# Tuning a minibinder against a hemerythrin-like protein

The target was a hemerythrin-like domain-containing protein from Bacteroidota, possibly a single domain of it.

Target sequence: MEQKPPASQEPFALLSPEHHTGLLFCWKIRQGLKKKVDTRRIQPYALFFWDKHLRQHFREEEIYLFEKVNDDYCWNAMQQHRNIRASIHQLKGSSPAQFPDLLTQLADAVEAHIRYEERELFPHLEKTLNKSELLLIGAALEQLHTSPVRDNFPDEFWVT

Starting binder, 87 residues: MKLLSDEEALELIDKLLSEIDEIGIDELRRVLASEKSGMVEFVMESVEYVKVLKKDGDLDDHDIYFVQDFAEYWRYVLKKYEELKNQ

The predicted pose of the binder on its target:
Amino acid sequence: MEQKPPASQEPFALLSPEHHTGLLFCWKIRQGLKKKVDTRRIQPYALFFWDKHLRQHFREEEIYLFEKVNDDYCWNAMQQHRNIRASIHQLKGSSPAQFPDLLTQLADAVEAHIRYEERELFPHLEKTLNKSELLLIGAALEQLHTSPVRDNFPDEFWVT
Amino acid sequence: MKLLSDEEALELIDKLLSEIDEIGIDELRRVLASEKSGMVEFVMESVEYVKVLKKDGDLDDHDIYFVQDFAEYWRYVLKKYEELKNQ
Repeated sequence: MEQKPPASQEPFALLSPEHHTGLLFCWKIRQGLKKKVDTRRIQPYALFFWDKHLRQHFREEEIYLFEKVNDDYCWNAMQQHRNIRASIHQLKGSSPAQFPDLLTQLADAVEAHIRYEERELFPHLEKTLNKSELLLIGAALEQLHTSPVRDNFPDEFWVT
Repeated sequence: MKLLSDEEALELIDKLLSEIDEIGIDELRRVLASEKSGMVEFVMESVEYVKVLKKDGDLDDHDIYFVQDFAEYWRYVLKKYEELKNQ
């Protein structure tokens, strides 16, 4: 028989490796900044992670979740996606002098977005959707996230 | 959400590493290999991260948040492992 978990635990049932990978991404950027790694090494990693993992994850959430539910909470999540895309574009087009601030802003935005999904969006969906809809969404998101955990980025600056 | 103290976060790291080591990465891979999510690889990379945190000992709020997130992620992985190991 199905058991209704506490509201605070439902977002974690919907979590996928992609959200955890996103937090790892944020940590790697912050670790590089904390250790004073040349940000010219960090910037290509941020662009690599966006191109290989995060962009697809955002597209899948938009198509299979946000646009289908299309409420104010999902609209806010889509706006956060737009802001992160803008940060990536800015990072790609900026000089290295701007990299420390832009990388910090990017890590903060990605972490805040993941927190929003886990703490605001998913609890909201648990209140507004029935359990069948939640299971379908959770299964779809989990199944779509088949990317490996480990980055294949050759310069592991976060371990030095 | 209430962040753990540094001491509580370090204790949680020890608990997570102990639980993961008790099962073993090879066993996790064996049982969870059919999952296309990369669950075991995420666990391995997170273990590397929390070992760095334990070694450095200088945790900021982002680090503590990550440790708490990893604990919840590990519970998810562990639940999947328990569901599948009997097959």

The site combined a helical surface, including target P17, H20, L24 and W27, with a loop around target V149 and several charged neighbours. All structures and binding outcomes here were computed, not measured. Each round made swaps in the best design so far, called the template. Residues belong to the binder unless marked as the target's.

## Round 1: positions 37 and 52

The swaps were S to L at position 37 and V to R at position 52. Loop residue S37 rested on target P17, while V52 in helix 3 grazed target Q31. The pair was predicted to be highly unfavorable to binding. No reliable bound structure emerged, leaving the cause unclear.

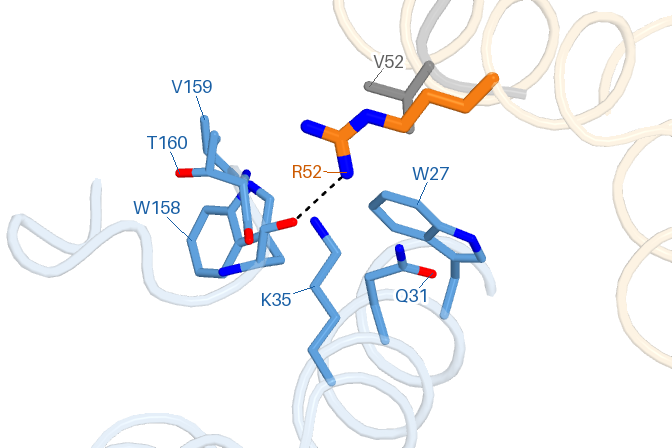
V to R at position 52 near target W27, Q31 and K35, with the old side chain gray, the new orange and target residues blue. The close-ups each come from a single predicted structure, whose polar contacts are dashed; a bond that most other predictions lack is treated as absent in the text.

## Round 2: position 62

H to N at position 62 changed a helix 4 residue that hydrogen-bonded to target R30 and E111. This binder was expected to bind less avidly than the template. N62 kept only the bond to target R30, suggesting that the smaller amide could not span both partners.

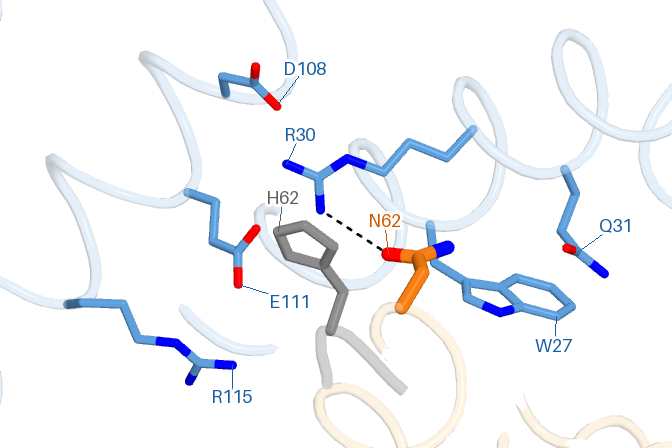
H to N at position 62, beside target R30 and E111.

## Round 3: positions 1 and 45

M to I at position 1 came with E to I at position 45. M1 lay against target R119; E45, in helix 3, touched target L24 and formed a salt bridge with target K28. Affinity was estimated to be lower than the template's. I45 retained the packing but not the bridge, I1 only brushed its partner, and F42 left target V149. Any of these losses could have mattered.

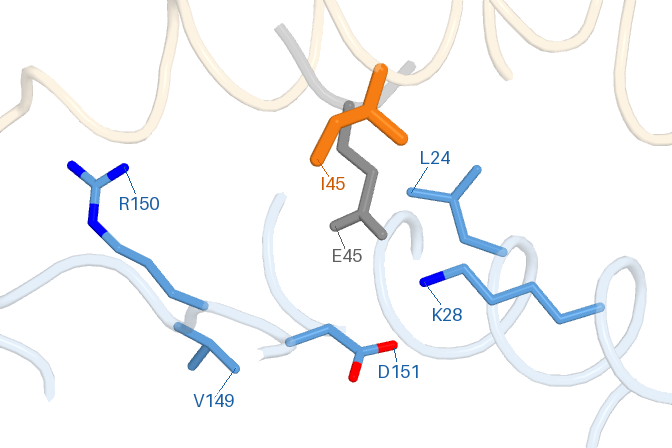
E to I at position 45, beside target L24 and K28.

## Round 4: positions 41 and 53

Helix 3 received E to R at position 41 and L to F at position 53. E41 leaned on target V149, and L53 skimmed target W27. The modelled interface was likely far worse than the template's. The binder could not be placed confidently, so no contacts explained why.

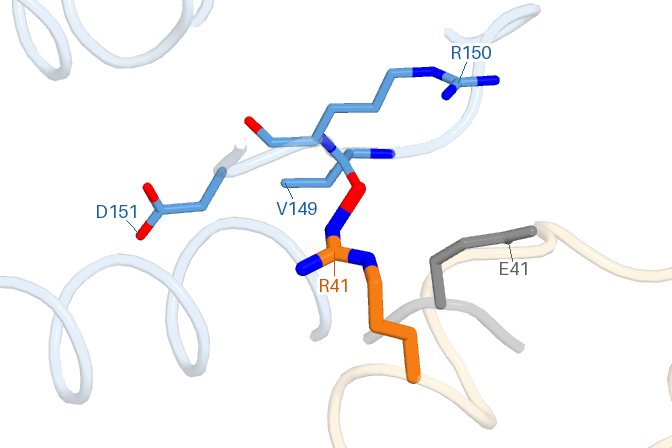
E to R at position 41, near target V149 and R150.

## Round 5: position 38

G to P at position 38 altered a loop residue that lightly touched target S147 and V149. In the prediction, the swap seemed inconsequential for binding. The binder shifted, P38 met target P17 and D69 paired with target R115, perhaps offsetting F42's lost contacts with target T21 and V149.

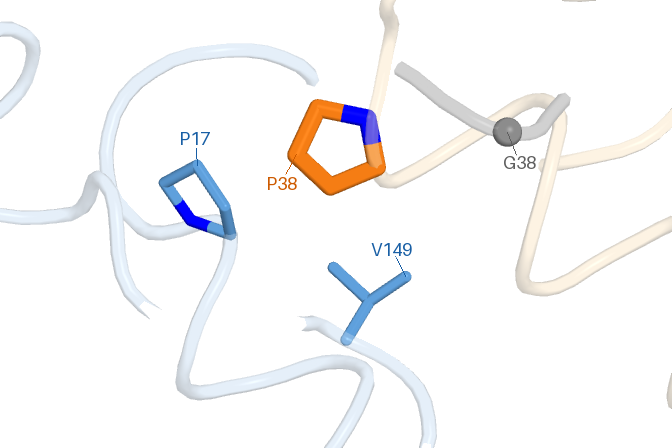
G to P at position 38 near target P17 and V149, with the old binder overlaid on the new pose.

## Round 6: position 41

E to V at position 41 replaced the glutamate lying against target V149. The variant was expected to bind about as avidly as the template. V41 rested on target R150, while D69 traded its hydrogen bond to target H20 for a salt bridge with target R115, apparently an even exchange.

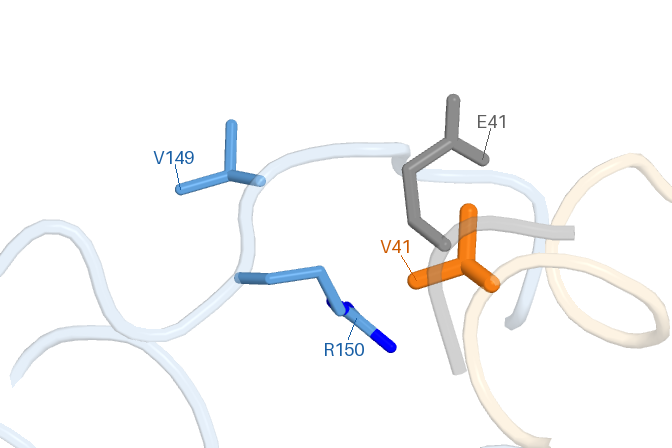
E to V at position 41, beside target V149 and R150.

## Round 7: position 53

L to M at position 53 changed a side chain that scarcely reached target W27. Estimated affinity stayed close to the template's. The flexible methionine settled against the ring, and K79 paired with target E10. The contacts did not explain why these gains made no difference.

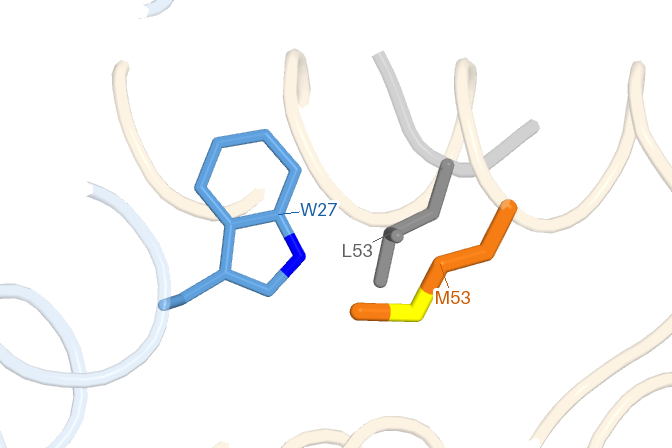
L to M at position 53, beside target W27.

## Round 8: position 42

F to L at position 42 replaced a helix 3 ring nestled among target P17, T21, P148 and V149. The modelled interface was likely far better, and this variant became the template. L42 contacted target H20 and P148, while H62 and Y65 gained packing against target E111 and L23, respectively. The smaller hydrophobic side chain may have let both helices sit more snugly.

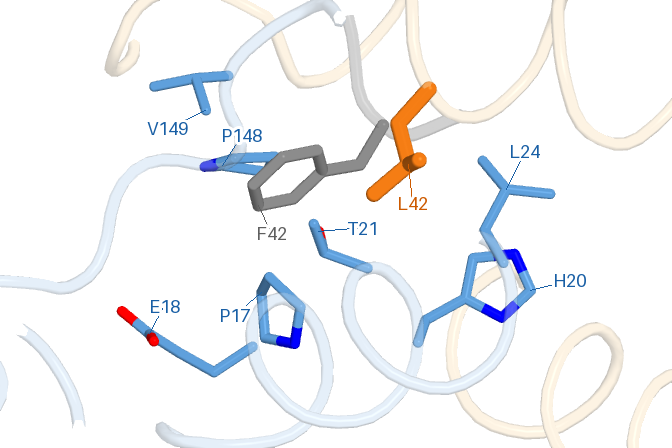
F to L at position 42, among target P17, H20, T21 and P148.

## Round 9: positions 46 and 66

S to N at position 46 accompanied F to V at position 66. S46 hydrogen-bonded to target H20, and F66 in helix 4 covered target H20, L23 and L24. Together the swaps were predicted to be strongly unfavorable to binding. N46 kept the bond, but V66 hardly reached the patch and Y73 lost target H20. Valine was probably too short, though crowding by asparagine remained possible.

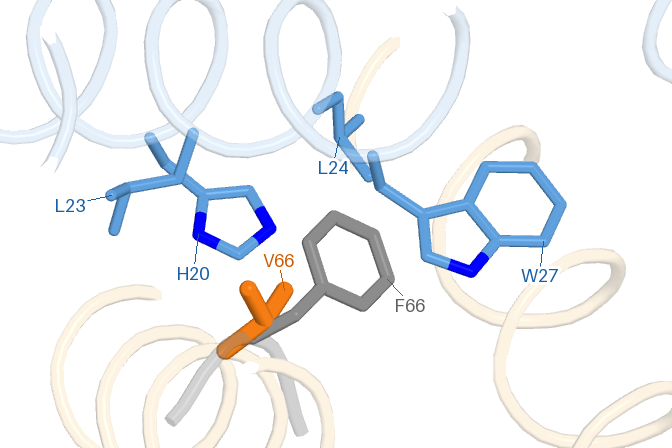
F to V at position 66, facing target H20, L23 and L24.

## Round 10: positions 49 and 52

Helix 3 took Y to K at position 49 and V to Q at position 52. Y49 touched target L24, W27, K28 and W158, hydrogen-bonding to the last; V52 grazed target Q31. The binder was expected to bind far less avidly than the template. In a shifted pose, K49 held only target W27 and Q52 had no lasting partner. Burying a charge may have been costly, although neither swap was tested alone.

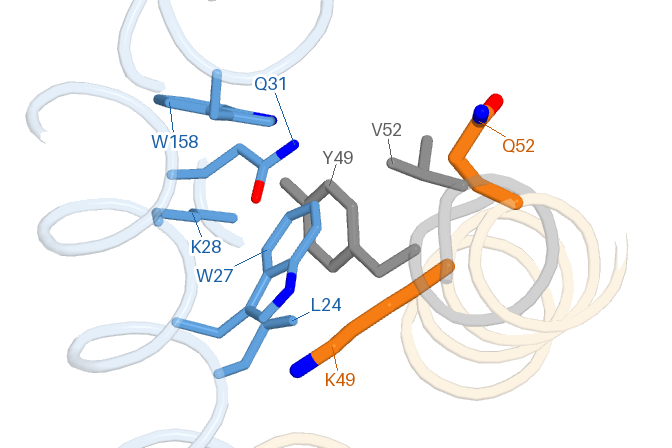
Y to K at position 49 and V to Q at position 52, near target W27, Q31 and W158.

## Round 11: position 53

L to M at position 53 returned, now alongside L42, with L53 still just brushing target W27. Affinity was estimated to be near the template's. M53 lay against that tryptophan and D63 hydrogen-bonded to it, but closer contact here apparently added little.

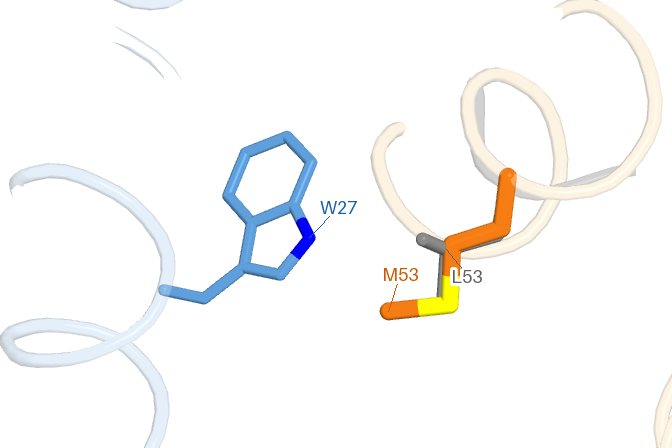
L to M at position 53, next to target W27.

## Round 12: positions 45 and 76

The swaps were E to D at position 45 and Y to R at position 76. E45 touched target L24 and paired with target K28; Y76, in helix 4, rested on target P17. The computed interface was likely worse than the template's. D45 paired with target R150 instead, and R76 hydrogen-bonded to target S16. These perhaps substituted poorly for the original bridge and the ring against proline.

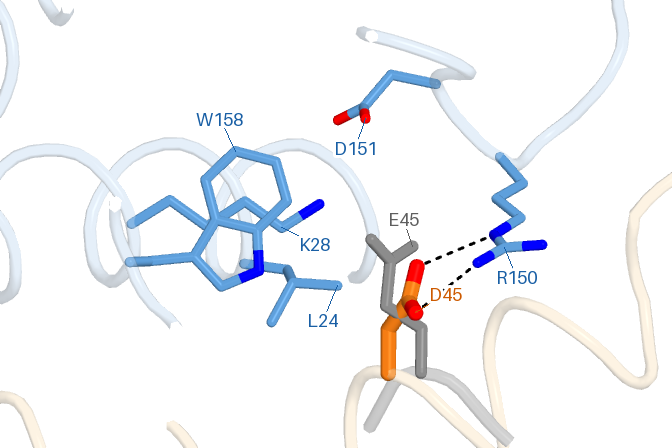
E to D at position 45, near target K28 and R150.

## Round 13: positions 48 and 65

E to K at position 48 came with Y to G at position 65. E48 had no stable partner in this template, whereas Y65 touched target L23, E111 and R115 and hydrogen-bonded to target E118. The pair was predicted to favor binding, and both swaps joined the template.

K48 formed a salt bridge with target E156, while G65 made no lasting contact. The binder shifted, costing H62 its hydrogen bonds but bringing K36 to target P17, E18 and H145. Better charge matching, room to reposition, or both could have been responsible.

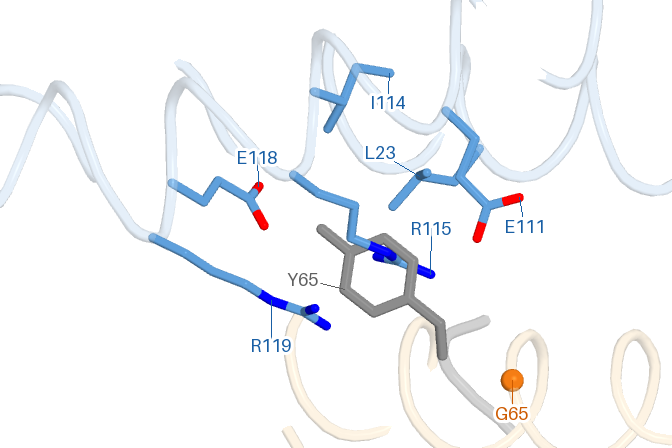
Y to G at position 65, near target L23, E111, R115 and E118.

## Round 14: positions 70 and 80

Helix 4 received F to P at position 70 and K to I at position 80. F70 leaned on target H20; K80 had no regular target partner. This binder was expected to bind much less avidly than the template. P70 still touched target H20 and I80 stayed unengaged, but the binder moved and K36 lost its new contacts. Proline, lacking a backbone hydrogen-bond donor, plausibly distorted the helix.

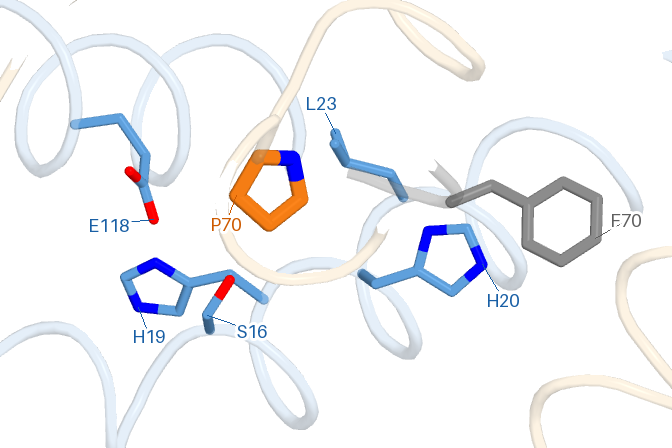
F to P at position 70 near target H20, with the old binder overlaid on the new pose.

## Round 15: positions 41 and 63

E to Q at position 41 accompanied D to T at position 63. E41 touched target R150, while D63 in helix 4 hydrogen-bonded to target W27 and paired with target K34. Estimated affinity fell far below the template's. Q41 kept its contact, but T63 lost both bonds, and a shift pulled K36 from target E18. The missing carboxylate at 63 was the likelier cause, though it was not isolated.

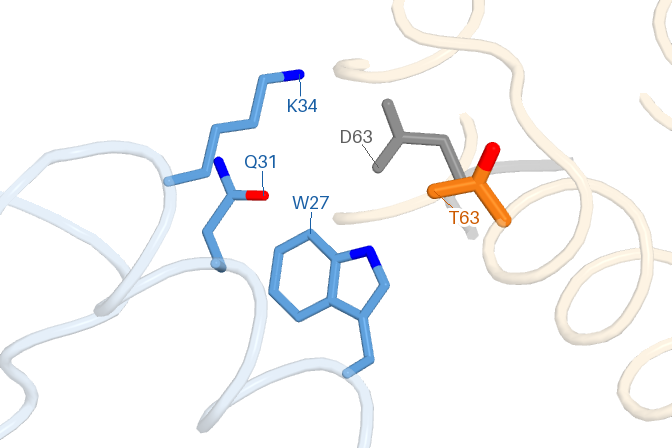
D to T at position 63, near target W27 and K34.

## Round 16: positions 49 and 55

Helix 3 took Y to A at position 49 and K to R at position 55. Y49 contacted target L24, W27, K28, W158 and V159; K55 had no consistent partner. The modelled interface was likely better, and the variant became the template.

A49 touched target W27, and R55 hydrogen-bonded to the backbone of target V159 despite the nearby positive charge of target K35. S37, L42 and E45 also gained packing. Unlike the earlier lysine, alanine may have made room without burying a charge, but arginine's new bond could equally have helped.

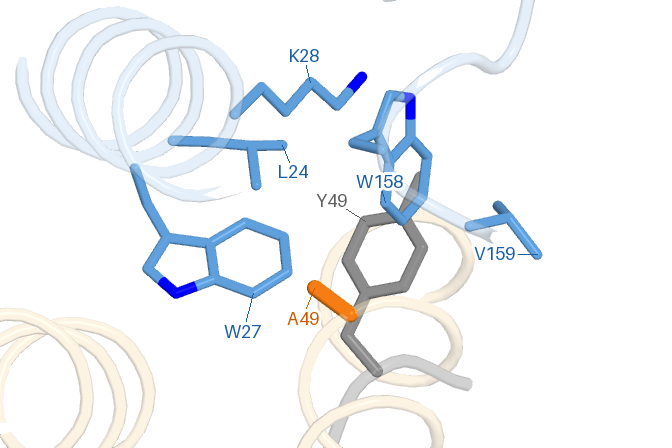
Y to A at position 49, near target W27, W158 and V159.

## Round 17: positions 62 and 72

H to N at position 62 was combined with E to R at position 72. H62 now merely rested on target R30, and E72 had no stable target contact. The pair seemed inconsequential for predicted binding. N62 kept the packing, while R72 sat near the like-charged target R115. Unlike in round 2, position 62 had no hydrogen bonds to the target to lose, which may explain the tolerance.

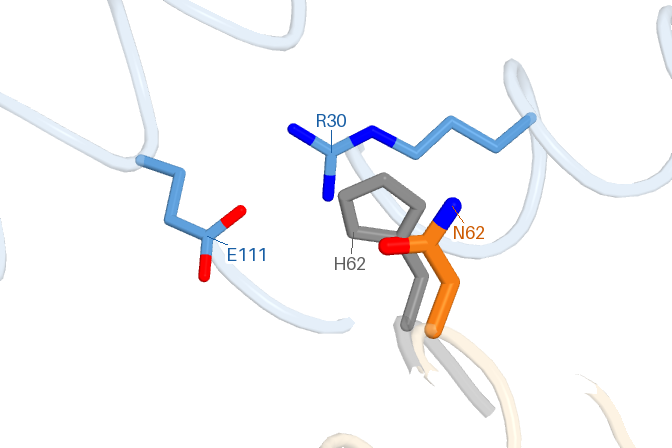
H to N at position 62, near target R30 and E111.

## The final template

The best design came from round 16 and was predicted to bind far better than the start, with a confidently modelled interface. It carried F to L at position 42, E to K at 48, Y to A at 49, K to R at 55 and Y to G at 65.

Final sequence: MKLLSDEEALELIDKLLSEIDEIGIDELRRVLASEKSGMVELVMESVKAVKVLKRDGDLDDHDIGFVQDFAEYWRYVLKKYEELKNQ

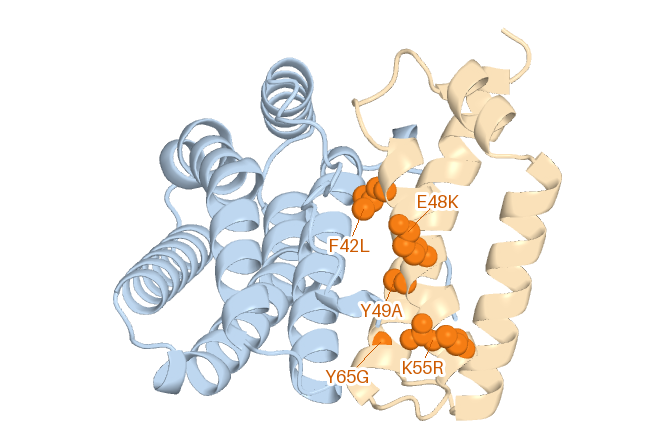
The final complex, with the target pale blue, the binder pale orange and side chains differing from the start as orange spheres.

## What this target wanted

The predictions favored hydrophobic cover over target P17, H20 and L24: leucine at 42, the only improvement traced to one swap, and aromatic rings at 66, 70, 73 and 76. S46 supplied a hydrogen bond to target H20. Around this core they favored complementary charges, with K36, E45, K48 and D63 meeting target E18, K28, E156 and K34, respectively. Small residues at 49 and 65 were favored alongside R55 and K48, so even a well-connected tyrosine could be dispensable.

Mostly on evidence from paired swaps, the predictions argued against shrinking F66, putting proline at 70 or lysine at 49, and replacing E45 or D63. H62 appeared worth keeping wherever the pose let it bridge target R30 and E111.